Q: What chemical problem does this site on the copper chaperone PCu(A)C pose?

A: A binder must cover methionine-rich strands and proline-bearing loops while accommodating nearby arginines and exposed backbone. Structures and binding effects here are computational predictions, not measurements.

Q: The target sequence is: MNRRFSRLSGALFALFLAAAPAAAHEVKVGAIEITDLWARATPPAAPAAGGFLTITNHGSEPDRLISAASDAAEKVEIHEMKTENGTMIMRPVAGGVDIPAGGTVALAPGGYHIMFIRPKAPLVEGGKVAVTLTFEKAGAVDTFLHILPVGSPGPKPDADAGHAGGHDHQHMNMGQ

The starting minibinder is: MKDFNDVVKGKPNMTIEELIEALNKLIEFAKSKKYPYLVEVVNQEKYITVTIEALDKDGELKGVQLKAKKQ

Co-folded model of the target and the binder:
């Protein structure tokens, strides 16, 4: 494999680096694996900011995400979008989010998500926001979410489009 | 007495025009109550999803999601 970082590598390398950050970040605690950790940037004085991630339980027993905490906001809650009386509204999740044995649960826009209520400073694109996640069986883990641009649907590109460029050489340590 | 979550009634297969009309009602309600609010837009292949979040007078975060089908 040619590491032809000659005259062209700077520009191409920069493009790949801009596209790759979320794919490289994995977090493990007990049998739990957490991937695709991101948050949306906020304008000044935003009342809240959304945080998202994917949880895979590799264990033979169910687990539950019971809380999220961060010094980045006055309060952090786990919320879900739920239809009530014909309206889709946001509600705090009581009792946490169940993670079945061998299952994967996404905290994504339009579903379950972490809310940073009254952020102490704006979440700035390209930065990180710290969070502690507590699982009923696996315990607590400290990590961070990558802050993506306002309006981002997520760190993963569309399956078809996202693999057309340099990063579809398969995540496999091609990220230089 | 209306709550932020009761301002509009969502429906499946909302048009873009219906979404804009509903969003405007939610924004005007939040402004009239002086609630801080944020509008988040996710533009995807078949749908536009808009979420508006507001902190009410008790410090509780309220949120409504509107989803419209693209033609």
């Amino acid at each position: 494999m040619n590491r032809r970082f000659s005259r062209l590598s700077g520009a191409l390398f920069a493009l790949f680096l801009a596209a790759a950050p979320a794919a490289a970040h994995e977090v493990k605690v007990g049998a739990i694996e957490i991937t695709d950790l991101w948050a949306r940037a906020t304008p000044p004085a935003a009342p809240a900011a959304g945080g998202f991630l994917t949880i895979t339980n590799h264990g033979s027993e169910p687990d539950r995400l019971i809380s999220a905490a961060s010094d980045a906001a006055e309060k952090v809650e786990i919320h879900e979008m739920k239809t009530e009386n014909g309206t889709m509204i946001m509600r705090p999740v009581a009792g946490g989010v169940d993670i079945p044995a061998g299952g994967t649960v996404a905290l994504a826009p339009g579903g379950y998500h972490i809310m940073f209520i009254r952020p102490k400073a704006p979440l700035v694109e390209g930065g990180k926001v710290a969070v502690t996640l507590t699982f009923e069986k696996a315990g607590a883990v400290d990590t961070f979410l990558h802050i993506l641009p306002v309006g981002s649907p997520g760190p993963k590109p569309d399956a078809d489009a996202g693999h057309a460029g340099g990063h579809d050489h398969q995540h496999m340590n091609m990220g230089q | 007495m209306k709550d932020f979550n009761d301002v509009v009634k969502g429906k499946p297969n909302m048009t873009i025009e219906e979404l804009i009309e509903a969003l405007n009602k939610l924004i005007e309600f939040a402004k009239s109550k002086k609630y801080p609010y944020l509008v988040e837009v996710v533009n995807q292949e078949k749908y536009i999803t808009v979420t508006i979040e507001a902190l009410d007078k008790d410090g509780e975060l309220k949120g409504v999601q509107l989803k419209a089908k693209k033609q």

How does the first candidate fare, with the binder's valine 42 to leucine and leucine 61 to arginine?

A: Predicted affinity decreases sharply, and no reliable complex emerges. In the parent sequence, Val42 touches target Pro153, while Leu61, on the third strand, nestles among target Ala48, His79, Met90, Met115 and Ile117. A charge probably suits that largely nonpolar patch poorly, though either substitution could be responsible.

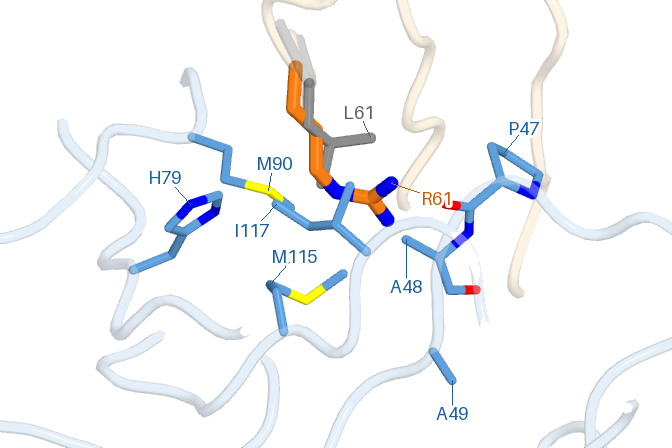
Leucine 61 to arginine, overlaid on the parent pose near target His79, Met90 and Met115, with the old side chain gray, the new orange and the target blue. Here and below, any dashes link polar atoms that lie close in one sampled model; the text goes by what most predictions agree on, which may be fewer bonds.

Q: What about glutamate 53 to glutamine with leucine 61 to lysine?

A: This candidate is predicted to bind far worse, with no dependable pose. Binder Glu53, on the second strand, lies against target Met90. Glutamine keeps its size, so lysine's charge in the nonpolar patch is the likelier culprit.

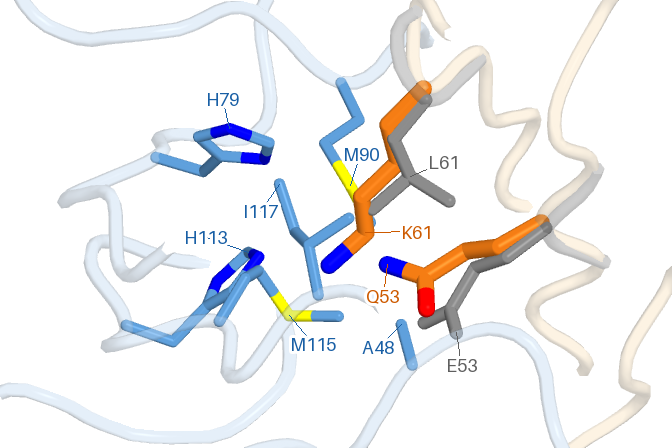
Leucine 61 to lysine and glutamate 53 to glutamine, overlaid on the parent pose near target Met90 and Met115.

Q: And lysine 9 to glutamate, leucine 38 to arginine and glycine 63 to lysine?

A: They are expected to reduce affinity greatly, leaving the placement uncertain. Binder Lys9 only grazes target Thr87, but Leu38 rests on target Pro43 and Pro47, and Gly63 forms a backbone hydrogen bond with target Met90. Long, charged side chains may disturb both of these closer contacts.

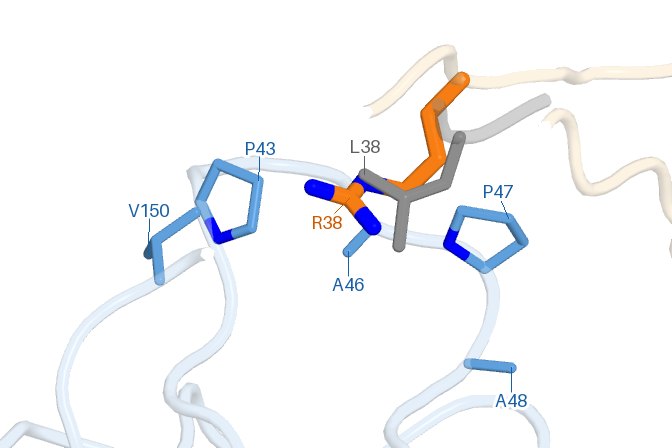
Leucine 38 to arginine beside target Pro43 and Pro47.

Q: What follows from leucine 61 to tyrosine and glutamine 65 to isoleucine?

A: The pair is predicted to diminish binding severely, and no trustworthy arrangement appears. Binder Gln65 contacts target Met81 and Met88, and bonds to the latter's backbone. Tyrosine may be too bulky for Leu61's place, but the two effects cannot be separated.

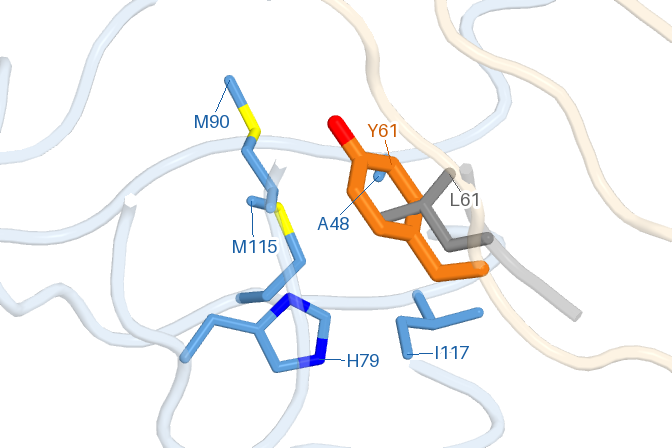
Leucine 61 to tyrosine among target His79, Met90, Met115 and Ile117.

Q: How about lysine 9 to arginine with leucine 61 to isoleucine?

A: Predicted affinity decreases steeply, without a credible pose. Binder position 9 is peripheral and keeps its charge, while isoleucine branches closer to the backbone than leucine. This suggests that the patch around target Met115 selects for shape as well as hydrophobicity.

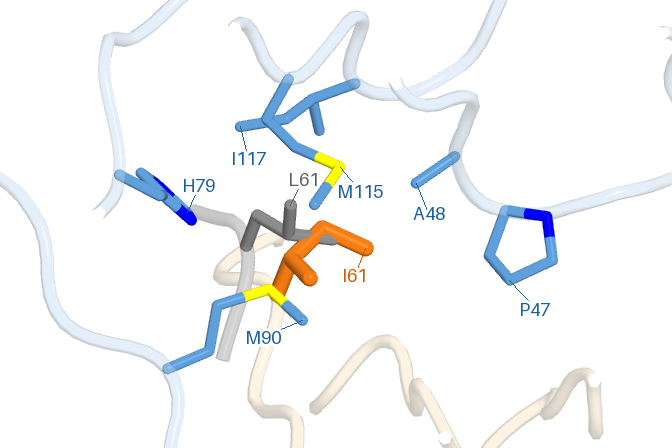
Leucine 61 to isoleucine among target Ala48, Met90, Met115 and Ile117.

Q: What does valine 64 to alanine do?

A: It is expected to reduce affinity. Binder Val64 brushes target Thr87, Met88 and Ile89; alanine does likewise and also grazes Met81 as the pose shifts. The larger side chain may help seat the third strand.

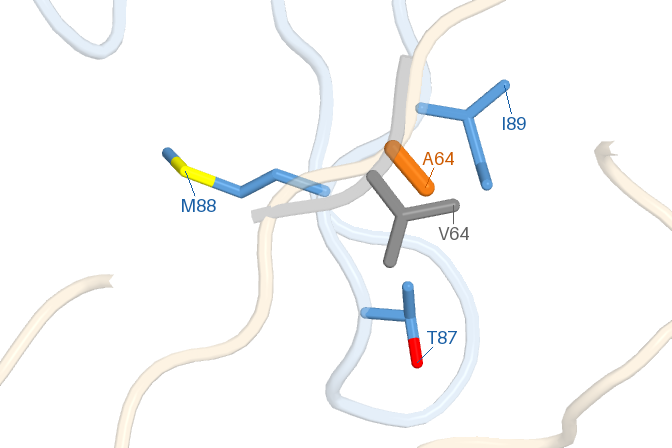
Valine 64 to alanine near target Thr87, Met88 and Ile89.

Q: And asparagine 5 to proline, valine 8 to proline and valine 64 to lysine?

A: The candidate is predicted to bind much worse, and its position is unresolved. In the binder's early loop, Asn5 touches target Ile89 and Val8 makes a backbone hydrogen bond to target Thr87. Prolines, rigid and lacking an amide hydrogen, could distort this loop, while lysine brings charge to the neighboring contact.

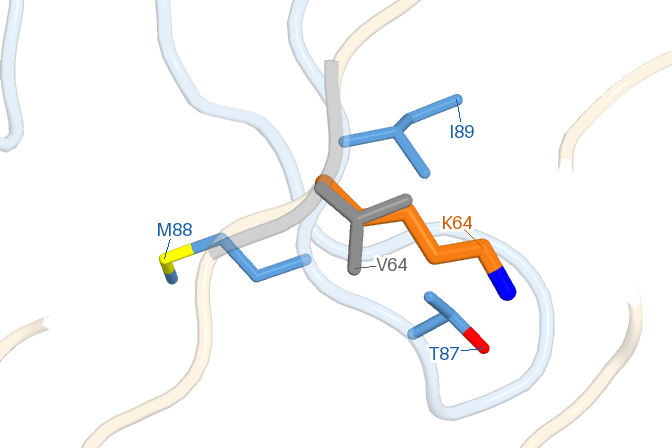
Valine 64 to lysine, overlaid on the parent pose near target Thr87, Met88 and Ile89.

Q: What about asparagine 13 to glutamate, isoleucine 20 to valine and tyrosine 47 to glutamate?

A: Predicted affinity increases, and this becomes the parent sequence. These binder positions, in a loop, the first helix and the second strand respectively, make no lasting target contact before or after. The contacts do not explain the gain.

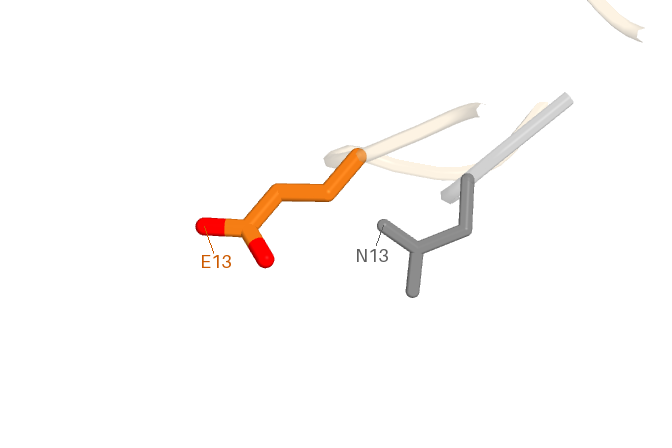
Asparagine 13 to glutamate, with no target residue close enough to show.

Q: How do glutamate 40 to histidine, valine 42 to arginine and glycine 63 to valine fare?

A: They are predicted to diminish binding greatly, with no convincing complex. Binder Glu40, on the first strand, forms a salt bridge with target Arg40, and Val42 lies against target Gly151 and Pro153. Losing the acid and adding arginine could cause repulsion, while valine might crowd the backbone pairing with target Met90.

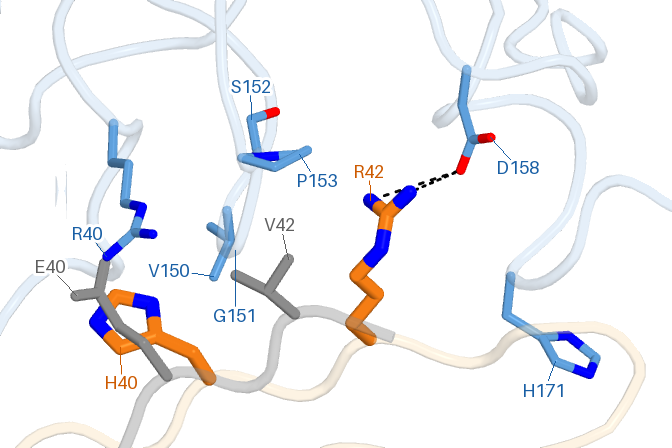
Valine 42 to arginine and glutamate 40 to histidine near target Arg40, Gly151 and Pro153.

Q: And asparagine 43 to aspartate with glutamine 65 to isoleucine?

A: Predicted affinity decreases markedly. Binder position 43 makes no persistent contact either way. Ile65 keeps the backbone bond and contact with target Met88 and adds Met81, Ile89 and Met90, but the pose moves and binder Leu61 loses Met90. The new packing may come at the expense of the existing fit, though aspartate could also contribute.

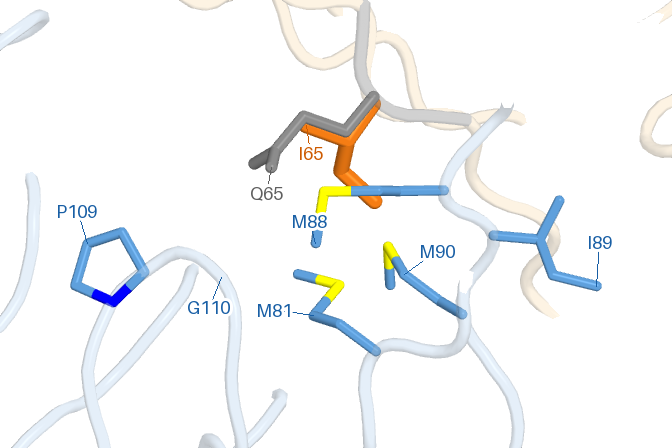
Glutamine 65 to isoleucine near target Met81, Met88, Ile89 and Met90.

Q: What happens with glutamate 53 to isoleucine?

A: This substitution is expected to enhance affinity and is carried forward. Both residues lie against target Met90, so the partner is unchanged. A hydrocarbon probably suits methionine better than a carboxylate, which is costly to shield from water.

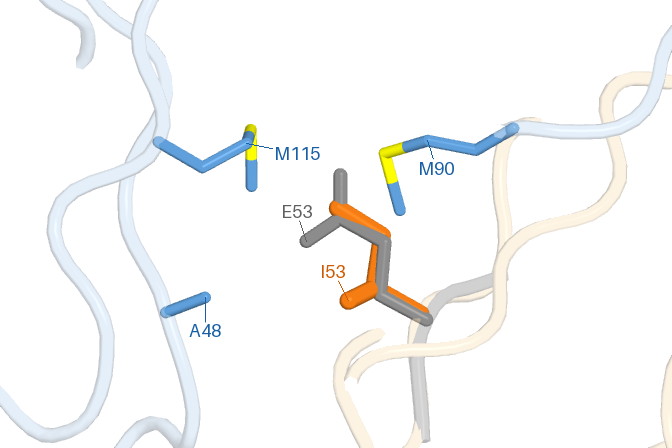
Glutamate 53 to isoleucine near target Ala48, Met90 and Met115.

Q: What about lysine 11 to serine, glutamate 40 to tyrosine and glutamine 44 to lysine?

A: This candidate is predicted to bind worse. Binder position 11 still grazes target Gly86, but position 44 loses its light touch on Pro153, and Tyr40 merely skims target Arg40, Ala48 and Val150. As the pose shifts, binder Val42 leaves Gly151 and Pro153, while binder Ile53 reaches Pro47 and Gly59 hydrogen-bonds to target Lys75. These additions apparently cannot offset the lost salt bridge and loop contacts.

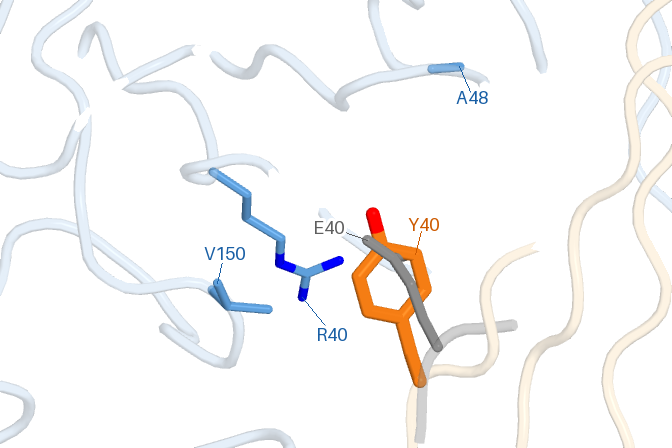
Glutamate 40 to tyrosine near target Arg40, Ala48 and Val150.

Q: And leucine 55 to histidine with glycine 63 to tryptophan?

A: They are expected to reduce affinity drastically, and no reliable pose results. Binder Leu55, on the second strand, leans on target Ile117 and Arg118. Histidine makes that contact more polar, and tryptophan may obstruct the close approach of the binder's backbone to target Met90.

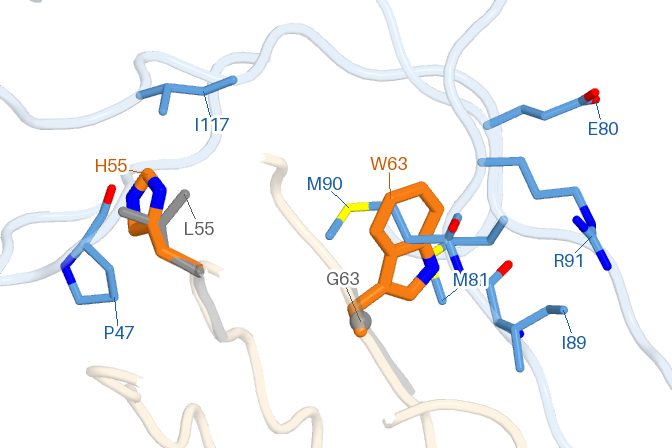
Leucine 55 to histidine and glycine 63 to tryptophan, overlaid on the parent pose near target Pro47, Met90 and Ile117.

Q: How about valine 64 to isoleucine and glutamine 65 to methionine?

A: The pair is predicted to boost binding and joins the parent sequence. Binder Ile64 turns a glancing contact with target Thr87 into firm packing. Met65 keeps the backbone bond and contact with target Met88 and adds Met81 and Gly110. Its flexible, unbranched chain may settle there more easily than isoleucine, although neither substitution is isolated.

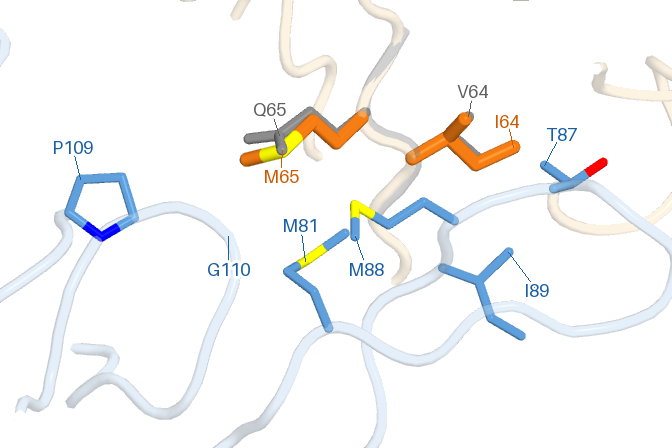
Glutamine 65 to methionine and valine 64 to isoleucine near target Met81, Thr87, Met88 and Gly110.

Q: And glycine 10 to histidine, leucine 55 to asparagine and methionine 65 to histidine?

A: Predicted affinity decreases sharply. Binder His10 trades a backbone hydrogen bond to target Thr87 for one to Gly86 and lies against Gly86, Thr87 and Met88. His65 keeps methionine's partners, but Asn55 only skims target Pro47 and Arg118, which leucine pressed against. Binder Leu61 gains Pro47 and loses His79. Weaker nonpolar packing is a plausible cause.

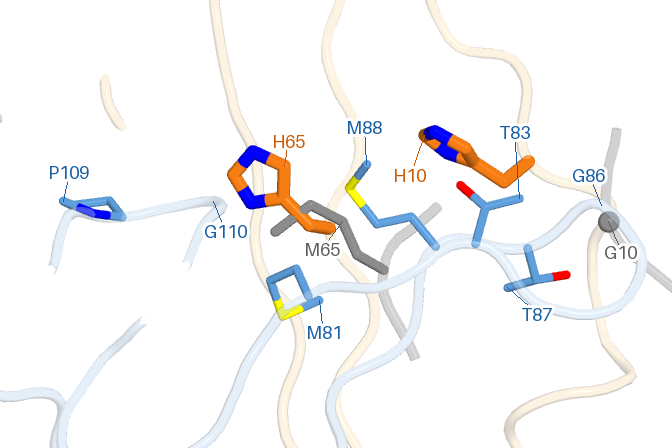
Methionine 65 to histidine and glycine 10 to histidine near target Met81, Gly86, Thr87 and Met88.

Q: Which design is best overall?

A: The one combining Glu13, Val20, Glu47, Ile53, Ile64 and Met65. It is predicted to bind far better than the start, with a confidently modelled interface.

Its sequence is: MKDFNDVVKGKPEMTIEELVEALNKLIEFAKSKKYPYLVEVVNQEKEITVTIIALDKDGELKGIMLKAKKQ

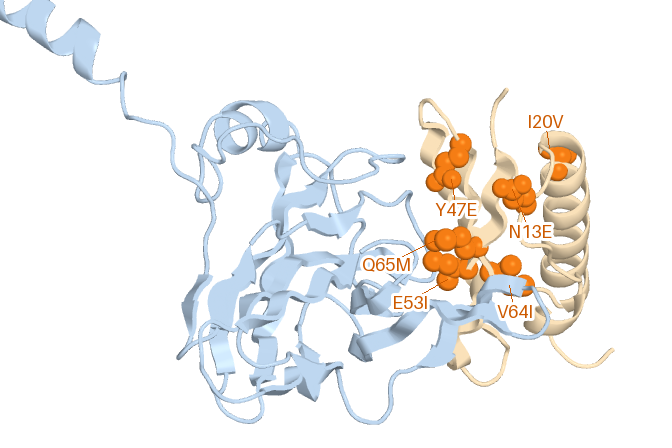
The final complex, with the target pale blue, the binder pale orange and the substituted side chains as orange spheres.

Q: What does this target want from a binder?

A: The predictions favor a strand paired with the backbone of target Met88 and Met90, surrounded by well-fitted nonpolar side chains. On the binder, that means leucine at 61, glycine at 63, isoleucine at 53 and 64, and methionine at 65. Leu38, Val42 and Leu55 cover the target's proline-bearing loops, an acid at 40 meets target Arg40, and the early loop hydrogen-bonds to target Gly86 and Thr87.

The predictions disfavor shrinking position 64. They also argue against replacing Leu61, even with isoleucine, adding a side chain at 63, removing the acid at 40, placing prolines in the early loop, or making 38 or 55 polar, though these warnings rest on combined substitutions.